Engineer: The target is an iron chaperone from Bifidobacterium tsurumiense, and the site is a patch of strands and neighbouring loops.

Target sequence: MTENAVDAKLIEEYIAEQPEERQAILRKVHETIDAAIGQYTATMAYGMPTYRGRRNIIHFASQKHLLGIYPGSQAIVQFAEELKPYKTSKGAIQFPFDKPIPYELIGRIAKWGYGQQS

Starting 67-residue minibinder: SREELKKKIDSFLEKVLKLFSSDDEAFKGVSEEVEKLSMDLVSAIDEDDFSDEELLDKYNKLKNKLN

In silico complex, binder last:
């Protein structure tokens, strides 16, 4: 068990509650974020899987027709050029499930956010 | 208190986000606007850039749209 994982079971339980056709995608999202950040506490915030260091680093949610990624407003600014194809709000990114999920981009965003909290 | 406000908003957002993942036909018409406002509220509470008054305003705005 890693020092990061206080209760990663909560994220696994969240994924299992989602529509079955989304579960493989959501597991890969979790695996991507887990691999990208070094130390974190896994928890649920706002009903979403949450990766917390000194503060919340990133969240994800299975939403109506999209994967929501919540890396915070500074990450949105930092990755603005690469995020041009996607709908964004101040601190969140919309990745439609009916299009390919850019796991590598998600991983880079998570890694960048992890690095900013120091 | 700030912590009490954050707990209230956290619980509220949990309910809102469950609606988005629901197959409930009654929720069919809930729009991109409610989804966008919930995403904005998550960002605001998470970044801790806003006063209690500003957070409460964002919370009430979303709550009123759901009524």
């Amino acid at each position: 068990m890693t020092e990061n994982a206080v209760d990663a079971k909560l994220i696994e339980e969240y994924i299992a509650e989602q529509p079955e056709e989304r579960q493989a995608i959501l597991r890969k999202v979790h695996e991507t974020i887990d691999a990208a950040i070094g130390q974190y506490t896994a928890t649920m915030a706002y009903g979403m899987p949450t990766y917390r260091g000194r503060r919340n680093i990133i969240h994800f949610a299975s939403q109506k027709h999209l994967l929501g990624i919540y890396p915070g407003s500074q990450a949105i600014v930092q990755f603005a050029e690469e995020l041009k194809p996607y709908k964004t709000s101040k601190g969140a990114i919309q990745f439609p499930f009916d299009k390919p999920i850019p796991y590598e981009l998600i991983g880079r965003i998570a890694k960048w956010g992890y690095g900013q909290q120091s | 208190s700030r912590e009490e406000l954050k707990k209230k908003i956290d619980s509220f957002l949990e309910k809102v986000l469950k609606l988005f993942s629901s197959d409930d036909e009654a929720f069919k018409g809930v729009s991109e606007e409610v989804e966008k406002l919930s995403m904005d509220l998550v960002s605001a509470i998470d970044e801790d850039d806003f006063s209690d008054e500003e957070l409460l305003d964002k919370y009430n705005k979303l709550k009123n749209k759901l009524n």

Analyst: All structures and outcomes here are computed, with nothing measured. The binder's first helix lies against target Tyr46, Gly47 and Met48, while its second crosses target His59, Tyr70 and Ala92.

Engineer: Each mutant is made from the best binder so far, the incumbent. Does Leu13 to Phe improve binding?

Analyst: No, predicted binding declines. Leu13, in the first helix, rests against target Tyr46. The mutant has no reliably modelled position, so the contacts cannot explain the loss.

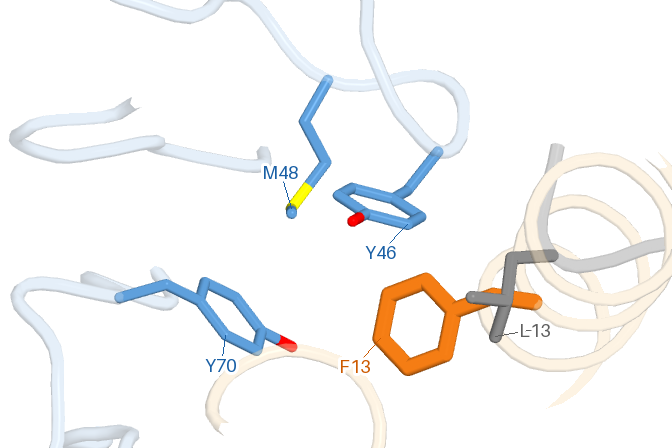
Leu13 to Phe, with the old side chain gray, the new one orange, and target Tyr46, Met48 and Tyr70 blue. Dashes in these pictures mark polar contacts in a single prediction; a bond that most other predictions lack is treated as absent in the text.

Engineer: How does Glu14 to Asp with Met39 to Phe rank?

Analyst: Below the incumbent in predicted binding. Either acid at 14 touches target Gly47. In the second helix, Phe39 keeps methionine's contacts with target Gln63, Tyr70, Ala92 and Gln94 but loses Leu66. The rigid ring may fit less well, though neither mutation is isolated.

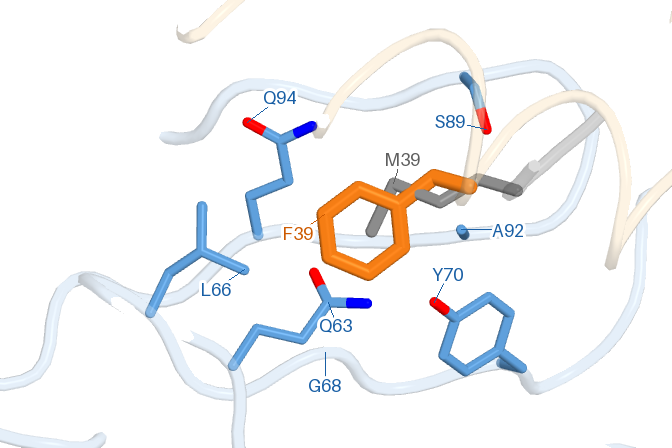
Met39 to Phe near target Leu66, Tyr70 and Gln94.

Engineer: Does Phe20 to Leu improve, impair or maintain binding?

Analyst: It likely improves it, and becomes the incumbent. In the first helix, Leu20 still touches target Gln63 and adds a backbone-to-backbone hydrogen bond with target Lys64. The smaller side chain may let the main chains approach.

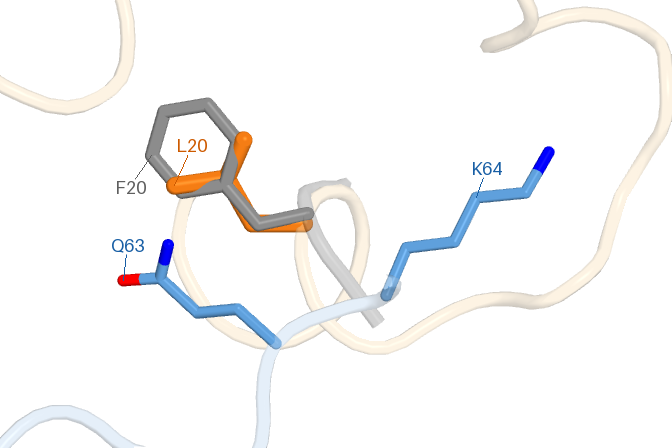
Phe20 to Leu beside target Gln63 and Lys64.

Engineer: How does binding shift with Met39 to Glu?

Analyst: Predicted binding hardly shifts, so methionine stays. Glutamate retains contact with target Tyr70 and Ala92 and hydrogen-bonds to Ser89 and Gln94. The cost of stripping water from its charge may offset those bonds.

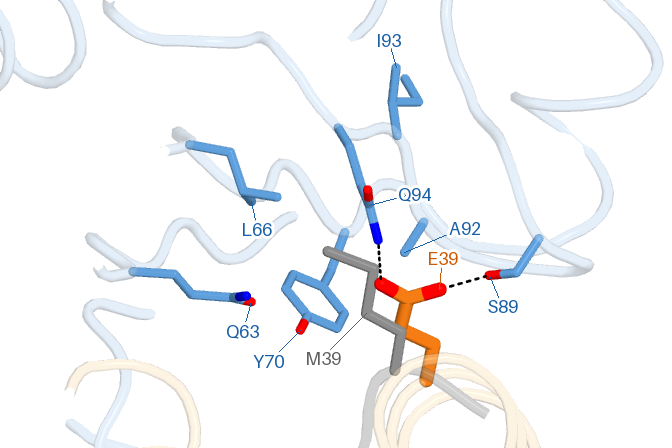
Met39 to Glu among target Tyr70, Ser89 and Gln94.

Engineer: Is binding better with Ser21 to Ala plus Glu47 to Asp?

Analyst: No, it is predicted to fall sharply. Position 21 loses its backbone hydrogen bond to target Arg22. Binder Glu47, in a loop, hydrogen-bonds to the side chain and backbone of target Ser73, which the shorter aspartate only grazes. Either loss could matter.

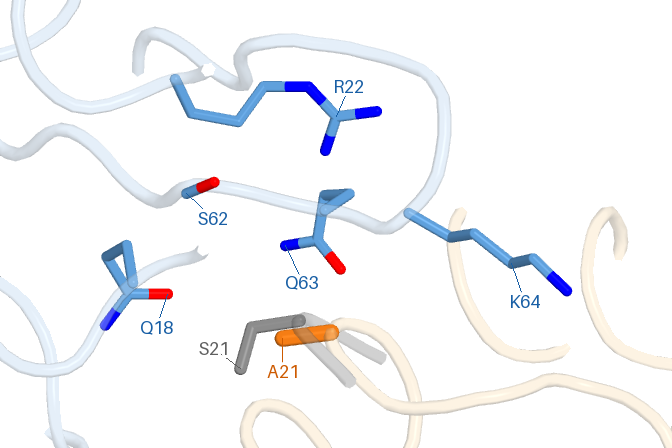
Ser21 to Ala near target Gln18, Arg22 and Ser62.

Engineer: Where does Asp46 to Ala rank?

Analyst: Far below the incumbent in modelled binding. From the second helix, Asp46 hydrogen-bonds to target Tyr46, Asn56 and His59. Alanine merely touches the tyrosine, suggesting that this polar network is an anchor.

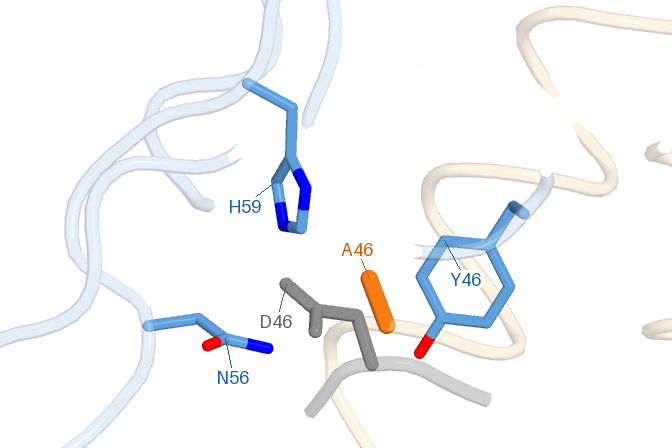
Asp46 to Ala facing target Tyr46, Asn56 and His59.

Engineer: What is your estimate for Leu17 to Met with Ile45 to Ala?

Analyst: Binding likely improves, and both carry forward. Met17 keeps contact with target Met48 but gives up Tyr46, which binder Ala45 still touches. Crowding around that ring may ease, but neither mutation can take sole credit.

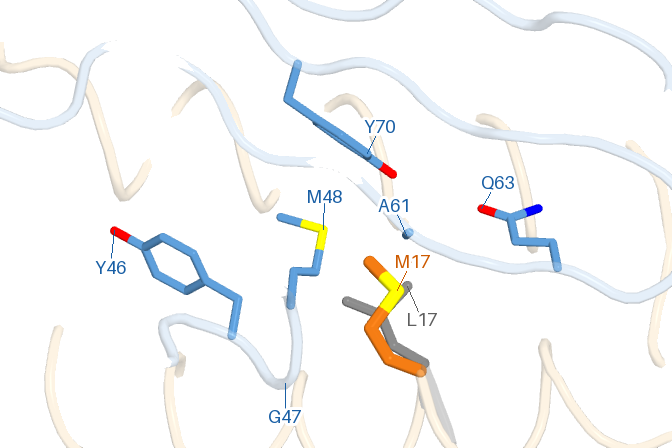
Leu17 to Met beside target Tyr46 and Met48.

Engineer: Which way does binding move with Leu20 to Tyr and Ser21 to Asp?

Analyst: Downward, in the prediction. Asp21 forms a salt bridge with target Arg22 in place of a backbone bond, while Tyr20 loses the backbone bond to target Lys64. Phenylalanine also lacks that bond, so a ring here may obstruct it.

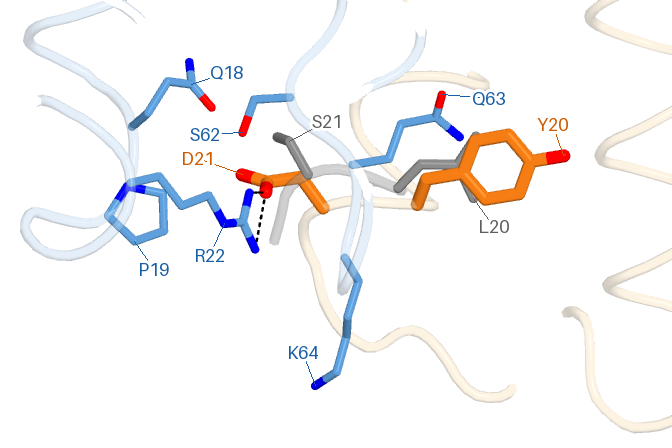
Leu20 to Tyr and Ser21 to Asp near target Arg22, Gln63 and Lys64.

Engineer: Do Glu14 to Ala and Glu32 to Lys improve binding?

Analyst: No, predicted binding is on a par, and the incumbent stays. Ala14 only brushes target Gly47, and Lys32 loses glutamate's salt bridge to target Lys87. Neither original contact appears essential.

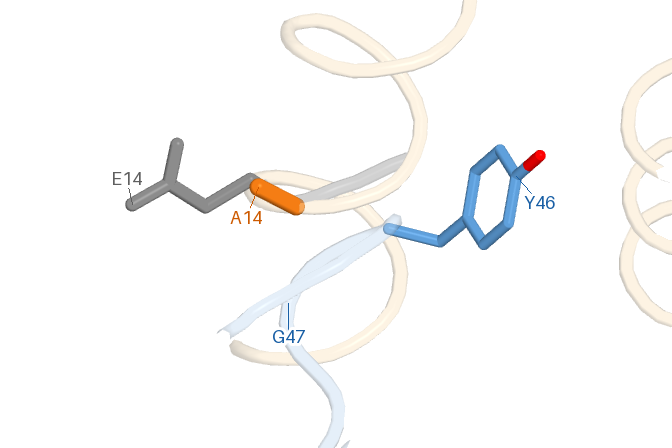
Glu14 to Ala beside target Tyr46 and Gly47.

Engineer: How does Asp23 to Tyr with Asp46 to Asn compare?

Analyst: It is predicted to rank lower. In the binder's loop, Tyr23 trades a salt bridge with target Arg22 for a hydrogen bond. Asn46 keeps bonds to target Tyr46 and His59 but loses Asn56. Removing either charge could be responsible.

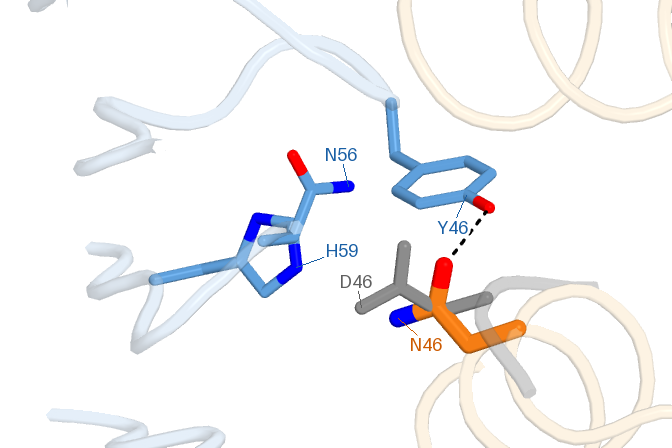
Asp46 to Asn facing target Tyr46, Asn56 and His59.

Engineer: What do you expect from Met39 to Asn with Glu47 to Thr?

Analyst: It likely impairs binding. Asn39 hydrogen-bonds to target Tyr70 and Ser89 but leaves Gln94, and Thr47 loses the bonds to target Ser73. The binder also shifts, detaching its Leu20 from target Gln63 and Lys64, so the cause is hard to locate.

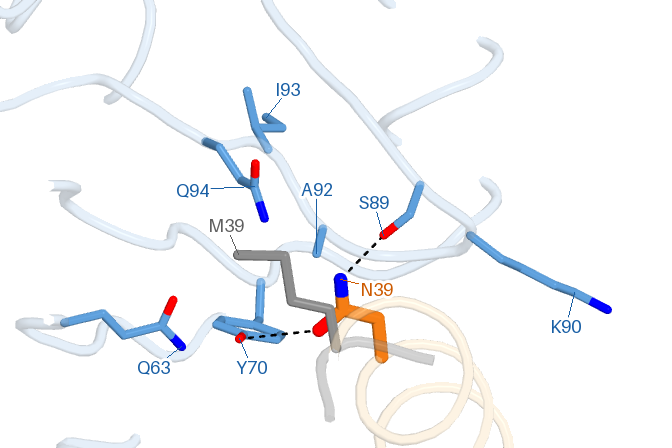
Met39 to Asn among target Tyr70, Ser89 and Ala92.

Engineer: Does binding shift with Ser21 to Ala and Phe50 to Tyr?

Analyst: Not appreciably in the prediction, so neither is kept. Ala21 retains the backbone bond to target Arg22, and loop residue Tyr50 hydrogen-bonds to target Lys90, which phenylalanine scarcely reaches. Unless Tyr50 masks a loss, this implicates Glu47 to Asp in the earlier Ala21 mutant's decline.

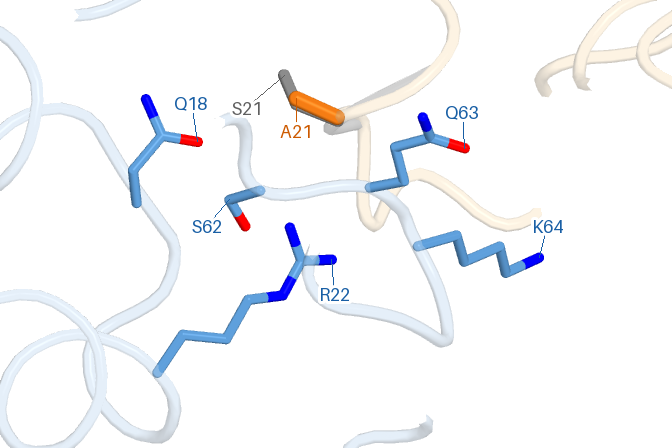
Ser21 to Ala near target Arg22, Gln63 and Lys64.

Engineer: Does Leu20 to Pro improve binding?

Analyst: No, computed binding declines. Contact with target Gln63 and the backbone bond to Lys64 both disappear. Proline lacks an amide hydrogen and may distort this part of the helix.

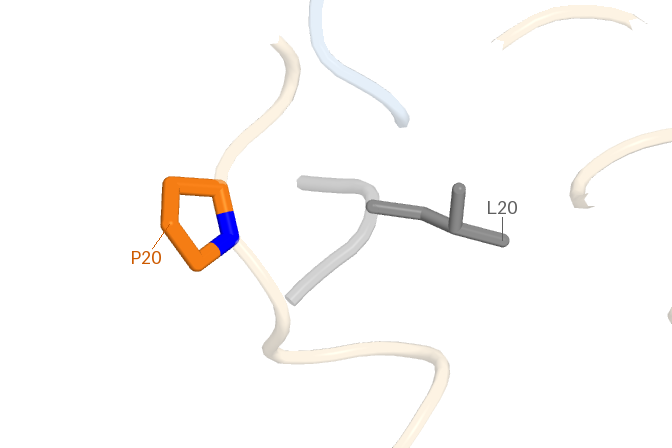
Leu20 to Pro, with the old binder overlaid on the new pose and no target residue near enough to draw.

Engineer: Where does Glu14 to Asp with Glu47 to Arg stand?

Analyst: Far below the incumbent in predicted binding. Asp14 still meets target Gly47, but Arg47 loses the hydrogen bonds to target Ser73. Arginine cannot replace glutamate as an acceptor, a plausible cause, although Asp14 may contribute.

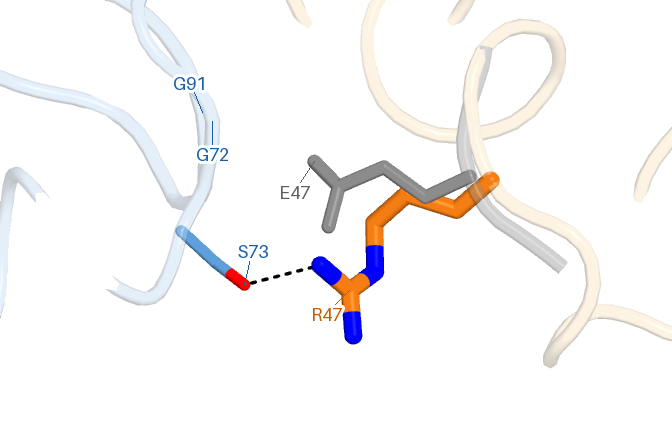
Glu47 to Arg near target Gly72 and Ser73.

Engineer: Would Leu13 to Phe with Phe50 to Ser help, hurt or maintain binding?

Analyst: It likely hurts greatly. Phe13 still touches target Tyr46, but binder Asp46 loses its hydrogen bond to that residue, perhaps because the added bulk disturbs the fit. Ser50 also gives up a faint contact with target Lys90.

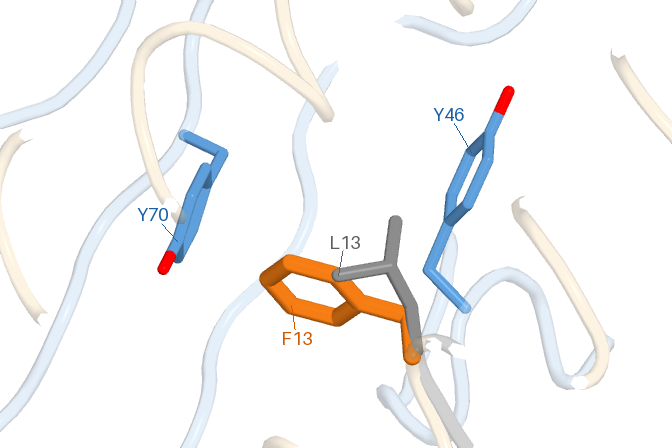
Leu13 to Phe beside target Tyr46 and Tyr70.

Engineer: How does binding respond to Ser21 to Pro with Asp46 to Phe?

Analyst: It shifts steeply downward in the prediction. Phe46 lies against target Tyr46, Met48, His59 and Tyr70 but makes none of aspartate's hydrogen bonds, and Pro21 loses the bond to target Arg22. Hydrophobic contact seems unable to compensate.

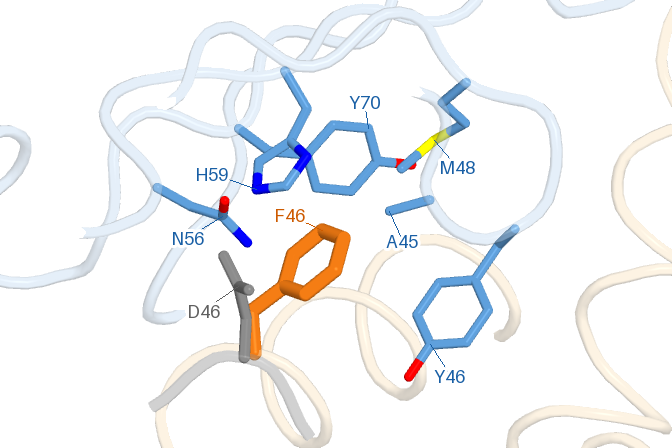
Asp46 to Phe among target Tyr46, Met48, His59 and Tyr70.

Engineer: Is Glu35 to Ser with Ala45 to Phe an improvement?

Analyst: No, modelled binding declines. In the second helix, Ser35 turns a marginal contact with target Gln63 into a hydrogen bond. Phe45 still meets target Tyr46, but binder Asp10 loses its hold there, which may again reflect crowding.

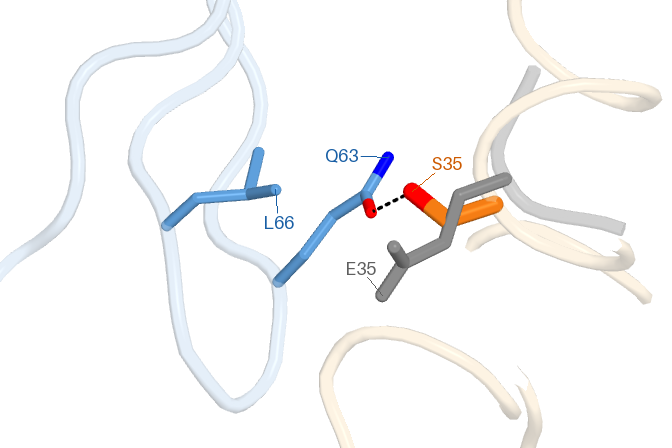
Glu35 to Ser near target Gln63 and Leu66.

Engineer: How does Met39 to Glu with Ser43 to His rank?

Analyst: Above the incumbent in predicted binding, so both are kept. Glu39 again adds hydrogen bonds to target Ser89 and Gln94. His43 settles against target Lys90 and Gly91, a loop that serine only skims. Since Glu39 alone is neutral in an earlier incumbent, histidine may supply the gain, or the two may cooperate.

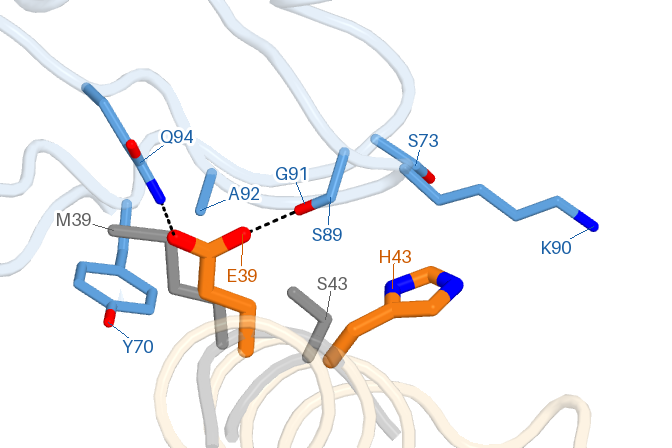
Met39 to Glu and Ser43 to His beside target Ser89, Lys90, Gly91 and Gln94.

Engineer: Which design is best overall?

Analyst: That one, carrying Met17, Leu20, Glu39, His43 and Ala45. Its predicted binding is far better than the starting design's, and its interface is modelled with confidence.

Final sequence: SREELKKKIDSFLEKVMKLLSSDDEAFKGVSEEVEKLSEDLVHAADEDDFSDEELLDKYNKLKNKLN

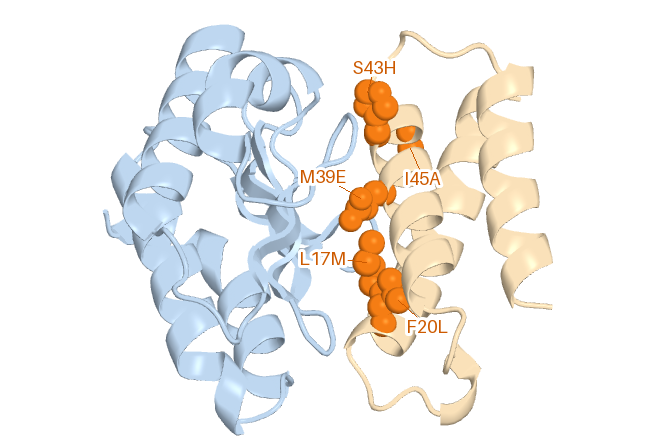
The final complex, with the target pale blue, the binder pale orange and the mutated side chains as orange spheres.

Engineer: What does this target want from a binder?

Analyst: The predictions favor two acidic anchors: binder Asp46 for target Tyr46, Asn56 and His59, and binder Glu47 for target Ser73. The case for Glu47 rests on paired mutations only.

Around target Tyr46 and Met48, they favor nonaromatic, hydrophobic side chains, supplied by binder Leu13, Met17, Val42 and Ala45. Leucine suits binder position 20, where the backbone pairs with target Lys64. Binder Glu39 and His43 together suit the target stretch from Ser89 to Gln94.

They disfavor aromatic rings at binder positions 13 and 20, and possibly 39 and 45, along with proline late in the first helix. Every replacement of either acidic anchor comes with poorer predicted binding, even when the new residue is a close relative.